# Side-chain edits in a minibinder against UPF0301 protein RS24_01332

The target is UPF0301 protein RS24_01332 from Alphaproteobacteria.

Target sequence: MSLMNENLSGQMLLAMPGIGDPRFDRSVVYIFEHGPEGAMGFVVNQPAEDVTLNDILESLDLPISDNGDRMKAYLGGPVETGRGFVLHTSDYTASTTSLGNNHRIALTATLEIMEVLGKHGAPDRSLLFLGYAGWDAGQLDAELHENAWLACEADLDLIFSIDPEKKYPAAMARIGIDLGKLSADQGQA

Starting binder sequence: SEENLELSAEQLIEYLRAFRDESVTDEEEKEAIQDLIEYIEDESPDFITLSEFREELKKYDIKNPLFLFFFIKHKYKQQAEEQNQ

Modelled complex:
Amino acid sequence: MSLMNENLSGQMLLAMPGIGDPRFDRSVVYIFEHGPEGAMGFVVNQPAEDVTLNDILESLDLPISDNGDRMKAYLGGPVETGRGFVLHTSDYTASTTSLGNNHRIALTATLEIMEVLGKHGAPDRSLLFLGYAGWDAGQLDAELHENAWLACEADLDLIFSIDPEKKYPAAMARIGIDLGKLSADQGQA
Amino acid sequence: SEENLELSAEQLIEYLRAFRDESVTDEEEKEAIQDLIEYIEDESPDFITLSEFREELKKYDIKNPLFLFFFIKHKYKQQAEEQNQ
Repeated sequence: MSLMNENLSGQMLLAMPGIGDPRFDRSVVYIFEHGPEGAMGFVVNQPAEDVTLNDILESLDLPISDNGDRMKAYLGGPVETGRGFVLHTSDYTASTTSLGNNHRIALTATLEIMEVLGKHGAPDRSLLFLGYAGWDAGQLDAELHENAWLACEADLDLIFSIDPEKKYPAAMARIGIDLGKLSADQGQA
Repeated sequence: SEENLELSAEQLIEYLRAFRDESVTDEEEKEAIQDLIEYIEDESPDFITLSEFREELKKYDIKNPLFLFFFIKHKYKQQAEEQNQ
């Protein structure tokens, strides 16, 4: 039962029905890093209620932006929920930017990118997260073995452009999964 | 394979300083990272493998060691890709 060699870095995870944790019900997770040490990812379809870029900028004592009230933050996961993380297209780089495996998506968590998001020089596409989803060593592999998640390839529109409530059904459709048939075949809730 | 990727001490210190200065707001976490930097400076190794870094990192009281570790791991991988040019 070794799924150790299946590296999910740069892929999406789709929560199976009956995952049990309501925070992840029907979630779509982008996995930024998956390896022997664990995994780190972001839930891309759960906007935070009433939290915008300008709310975060004000909390950091940084100047707000004209468009910052329109950019909602997302609940990326339960780890470090008071910290901002930005997934973005790789047309923005800073010394502390981490490029993803496919070099199209990057992760930056600096104060500087927060200021840039509302201004000229912002990456073409971005999502602002509070917190991230973290897995200890072996934990994600075990959850995959227990059929808690389905994997699919990442897509820029799926991550950045599709309305959050439409991301889960869109991702399922892309891998050919009929949600009605899926619940009957899994047998677990 | 990834466990044997190397960075020079100078490169690793540079990345740790950038993380501390640009990505950390908590002063106690900054001090823990600074202590790690000073350890590496005092030991003055030519190169540090990813596995050596992971084990050394565990010795410091860093609030978010997974994020720091993955940030540094990406720098190890980036350097390895550049060296294959």

All structures and effects on binding described here are computed predictions, presumably reasonable but not measured.

## 1. N64D

Binder loop residue N64 hydrogen-bonds to target E80 and Y132. The N64D variant is predicted to engage the target more strongly than the starting design and becomes the baseline. D64 keeps the bond to Y132 and forms a salt bridge with target R83, while binder T25, K63 and L66 gain contacts. These additions may together outweigh the like charge of E80 nearby.

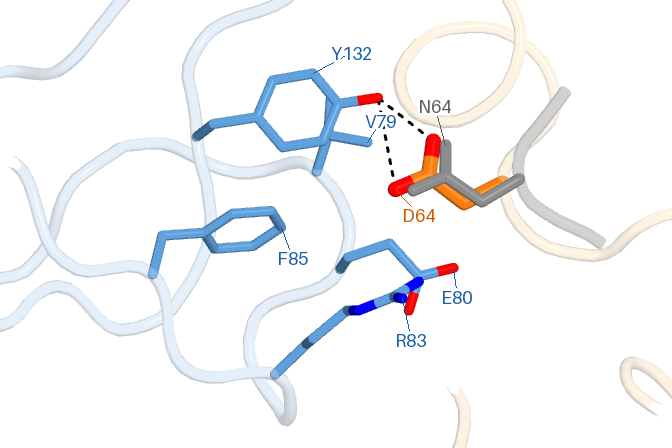
N64D, with the old side chain gray, the new one orange, and target residues including E80, R83 and Y132 blue. Throughout, dashed lines are the polar contacts of just the one model drawn; the text counts only contacts that most of the models share.

## 2. S23I

S23I replaces a serine in binder helix 1 that makes backbone-mediated hydrogen bonds with target R83 and A109. The predicted grip tightens greatly, and the edit is kept. I23 rests against target R83, A109 and T110, suggesting that nonpolar bulk is worth more here than the hydrogen bonds.

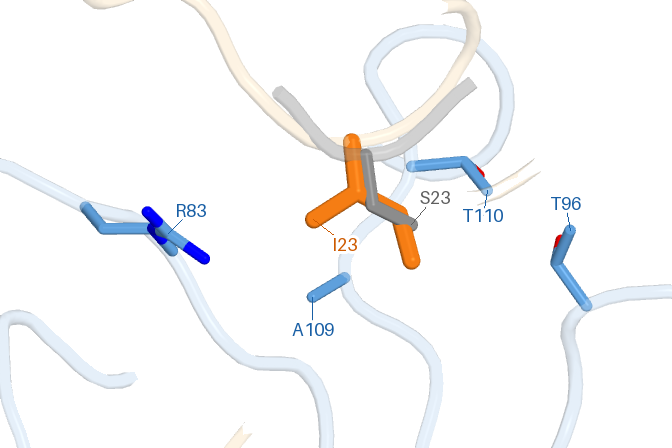
S23I beside target R83, T96, A109 and T110.

## 3. K75F

Binder K75, in helix 4, hydrogen-bonds to the backbone of target S95. Against the baseline, K75F is predicted to give a poorer binder and is dropped. F75 only grazes target S95 and T96. The ring cannot donate the hydrogen bond and apparently finds little packing in exchange.

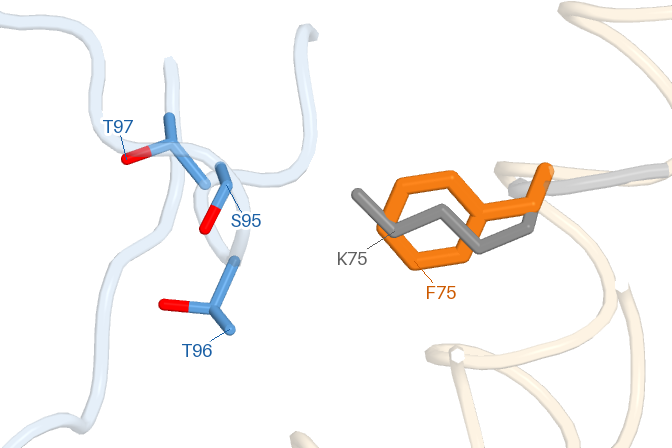
K75F beside target S95, T96 and T97.

## 4. I23A

Binder I23 lies against target R83, A109 and T110. The I23A variant is predicted to engage the target far less strongly, so isoleucine stays. A23 recovers a backbone hydrogen bond to R83 but loses the packing. Like serine, alanine is probably too small to cover this patch.

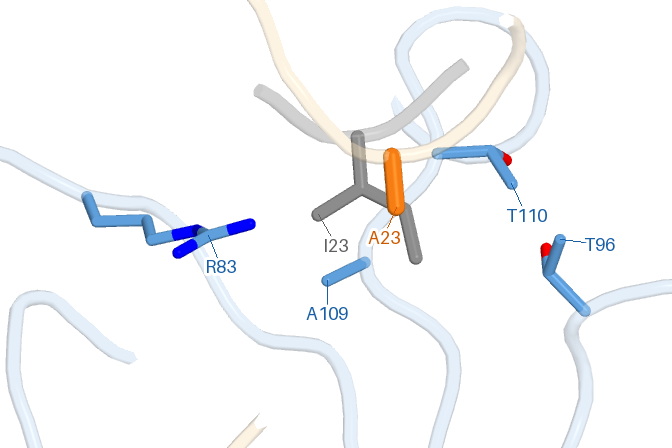
I23A beside target R83, T96, A109 and T110.

## 5. E29T

E29T alters binder helix 2, where E29 forms a salt bridge with target R83. The modelled grip loosens, and the edit is discarded. T29 has no stable target contact, and binder E22, I23 and K63 also lose interactions. The long acidic side chain may help to position R83 and the surrounding interface.

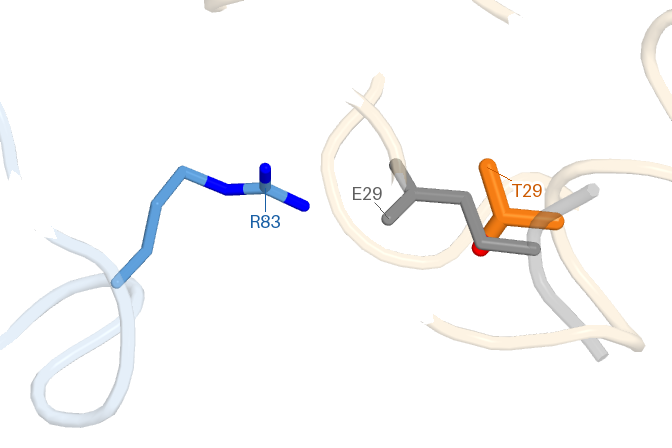
E29T with target R83.

## 6. E22T and K73R

This step combines E22T and K73R. Binder E22, in helix 1, touches target T96 and shares a backbone hydrogen bond with target L111, while binder K73, in helix 4, pairs with target E37. The edits are predicted to give a much poorer binder, and neither is kept. T22 makes only marginal contact, and R73 pairs with target E33 instead. Weaker anchoring of helix 1 is a plausible cause, but neither edit is tested alone.

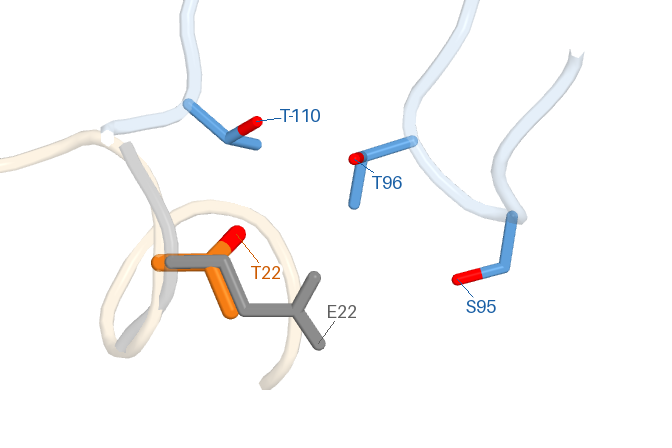
E22T beside target S95, T96 and T110.

## 7. D64K

Binder D64 sits against target E80 and hydrogen-bonds to target Y132. The D64K variant is predicted to engage the target about as strongly as the baseline, which retains aspartate. K64 lies along target V79 and E80. Relief of charge repulsion may offset the lost hydrogen bond, so a negative charge seems dispensable here.

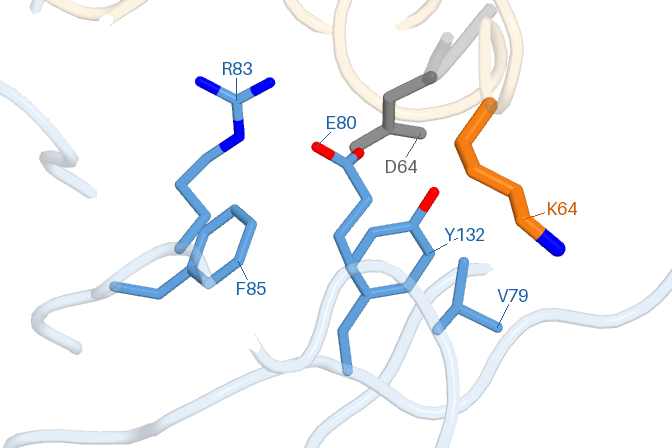
D64K among target V79, E80, R83 and Y132.

## 8. F71S

F71S removes a ring in binder helix 4 that rests on target T96. The predicted grip loosens, and F71 stays. S71 scarcely reaches target S98, and the contacts of binder E22 and I23 rearrange. The small polar side chain probably leaves a gap over T96.

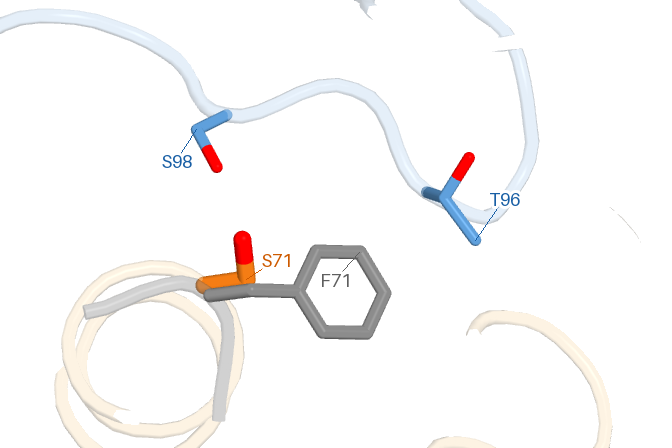
F71S beside target T96 and S98.

## 9. L66R and K77R

L66R and K77R both fall in binder helix 4. L66 only brushes the target around Y132 and G134, and K77 makes faint contact with target E33 and N101. Together the edits are predicted to give a better binder, and both enter the baseline. R66 lies against Y132 and G134 and forms a salt bridge with target D136, while R77 forms one with E33. Arginine's reach probably suits these acidic sites, although the gain cannot be assigned to either edit.

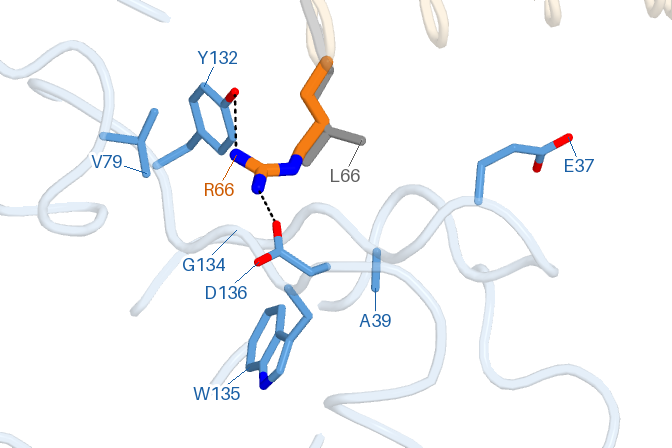
L66R among target Y132, G134, W135 and D136.

## 10. D64V

Binder D64 still contacts target E80 and Y132. The D64V variant is predicted to engage the target far less strongly and is dropped. V64 makes no lasting contact, and binder K63, E22 and I23 lose interactions too. Because asparagine, aspartate and lysine all reach the target from here, a branched nonpolar residue may fit poorly in this loop or its polar surroundings.

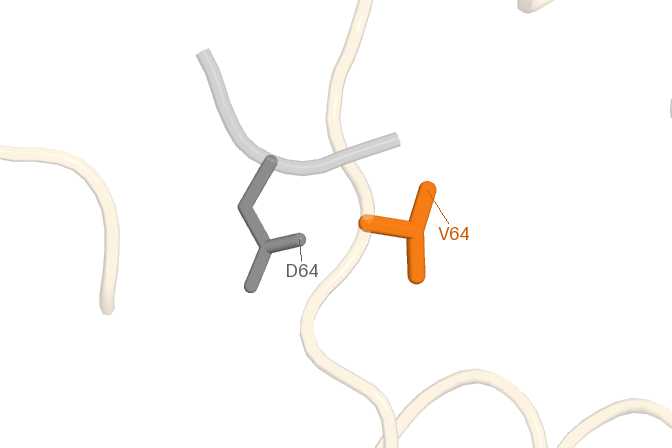
D64V, with the old binder overlaid on the new pose and no target residue near enough to draw.

## 11. F71L

F71L exchanges the binder ring on target T96 for a smaller hydrophobic side chain. The computed grip loosens greatly, so F71 again stays. L71 loses the T96 contact and only skims target S98 and L107. Taken with the serine result, this suggests that the site needs the ring's size and flat shape, and that hydrophobicity alone is insufficient.

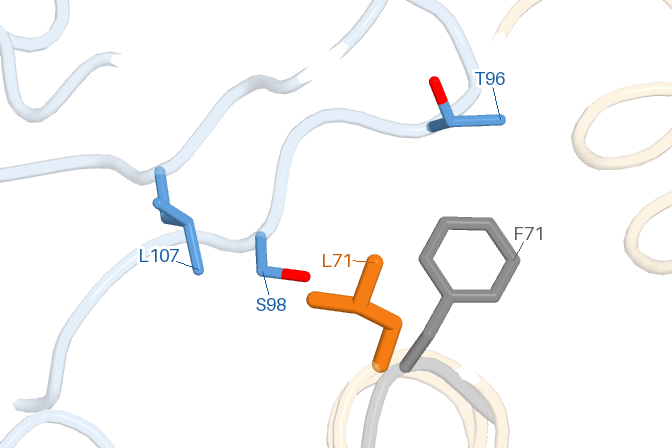
F71L beside target T96, S98 and L107.

## 12. F70V

Binder F70, in helix 4, covers target strand residues E33, G38, A39 and M40. F70V is predicted to leave binding essentially unchanged and is not adopted. V70 retains contact with E33 and M40 and adds target F32, which may compensate for the surface lost with the ring.

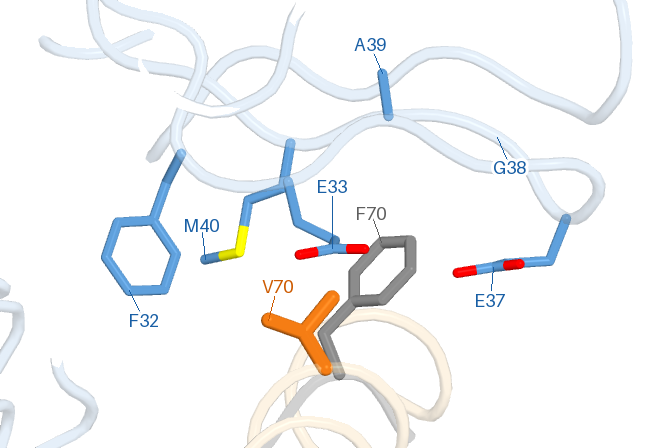
F70V among target F32, E33, G38, A39 and M40.

## 13. K73L

In the current baseline, binder K73 forms salt bridges with target E33 and E37. The K73L variant is predicted to engage the target about as strongly, and the baseline stands. L73 loses both bridges and hardly meets E33. The contacts do not explain this tolerance, though other basic residues of the binder may make the bridges redundant.

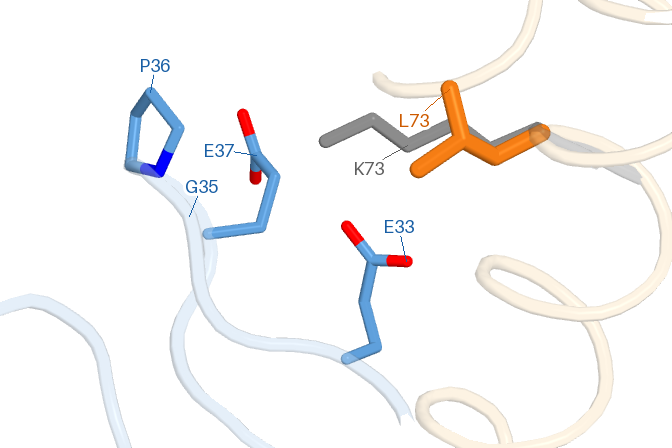
K73L beside target E33, G35, P36 and E37.

## 14. R66I and R77P

R66I and R77P replace the binder arginines that pair with target D136 and E33, respectively. The predicted grip loosens sharply, and both arginines are retained. I66 still touches target Y132, but P77 has no stable contact and both salt bridges disappear. Proline may also distort helix 4, an effect this step cannot separate from the loss of either charge.

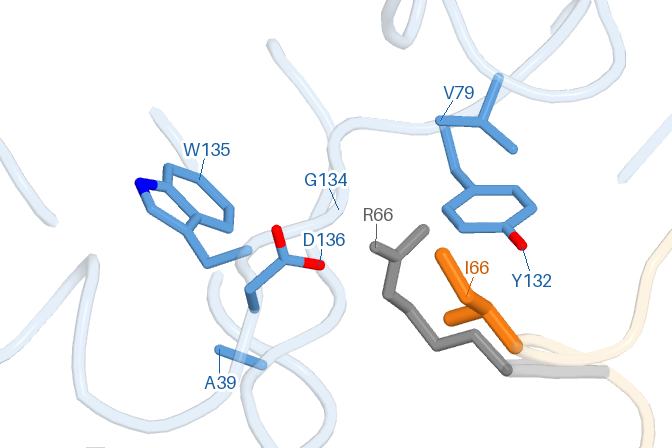
R66I among target Y132, G134, W135 and D136.

## 15. D64G and F67N

This step pairs D64G with F67N. Binder D64 contacts target E80 and Y132, while binder F67, in helix 4, nestles among target M40, R83, F85, A109 and Y132. The edits are predicted to give a much poorer binder and are discarded. The variant cannot be placed reliably on the target, so its contacts are unknown. Asparagine probably fails to fill the largely hydrophobic site, and glycine may slacken the loop, but their contributions are unresolved.

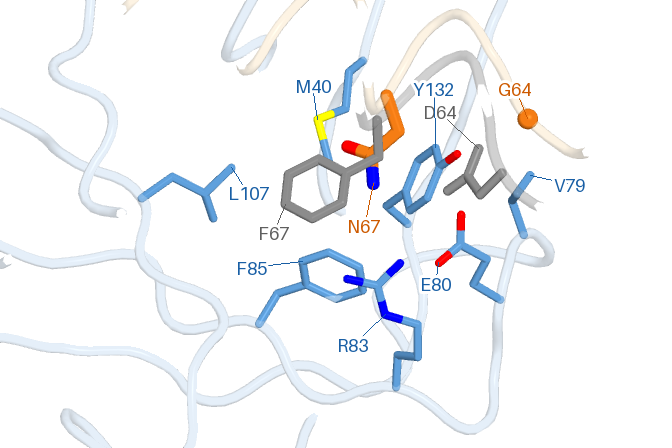
F67N and D64G with target residues including M40, E80, R83, F85 and Y132.

## 16. E81N

Binder E81, late in helix 4, makes glancing contact with target H103. The E81N variant is predicted to engage the target about as strongly as the baseline and is not carried forward. N81 has no persistent contact, consistent with a peripheral position that contributes little.

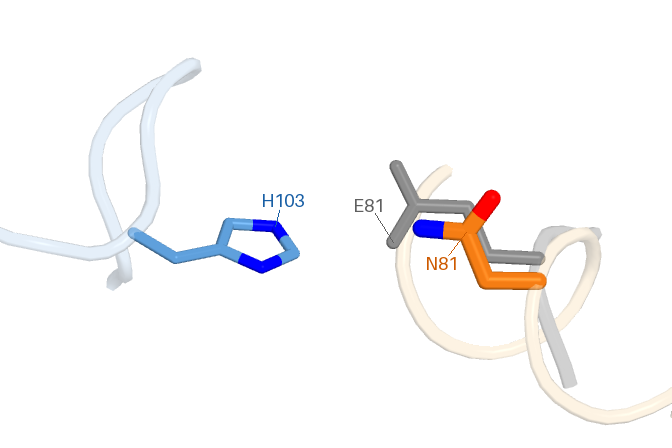
E81N with target H103.

## Final design and predicted preferences

The best design carries S23I, N64D, L66R and K77R and is predicted to bind far better than the starting design.

Final binder sequence: SEENLELSAEQLIEYLRAFRDEIVTDEEEKEAIQDLIEYIEDESPDFITLSEFREELKKYDIKDPRFLFFFIKHKYRQQAEEQNQ

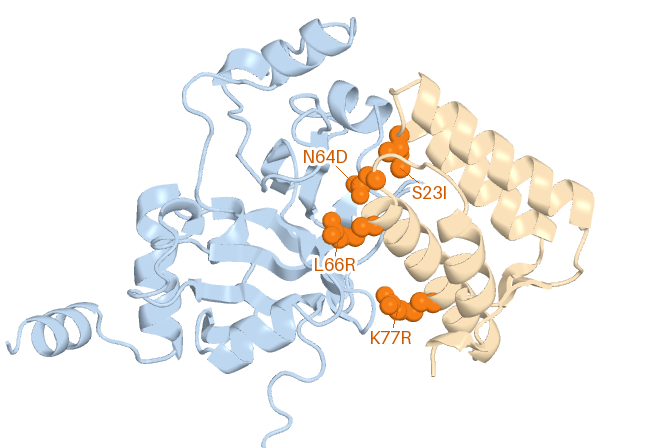
The final complex, with the target pale blue, the binder pale orange and side chains that differ from the start as orange spheres.

The predictions favor a binder with well-fitted nonpolar side chains: isoleucine at position 23 against target A109 and T110, and phenylalanine at 71 over target T96. Binder F67, near target M40 and F85, also appears important, though it is only changed alongside another residue.

Around these, the predictions favor complementary polar groups. Binder E29 pairs with target R83, and binder K75 bonds to the target backbone at S95 and T97. Binder R66 and R77, supported only as a pair, reach target D136 and E33, while binder E22 may help anchor helix 1 at target T96 and L111. Binder position 64 does best with a charged residue, either aspartate or lysine. Positions 70, 73 and 81 of the binder are more permissive, accepting valine, leucine and asparagine, respectively.

For predicted binding, the binder should avoid small residues at 23, threonine at 29, valine at 64, serine or leucine at 71, and phenylalanine at 75, as well as the combinations E22T with K73R, R66I with R77P, and D64G with F67N.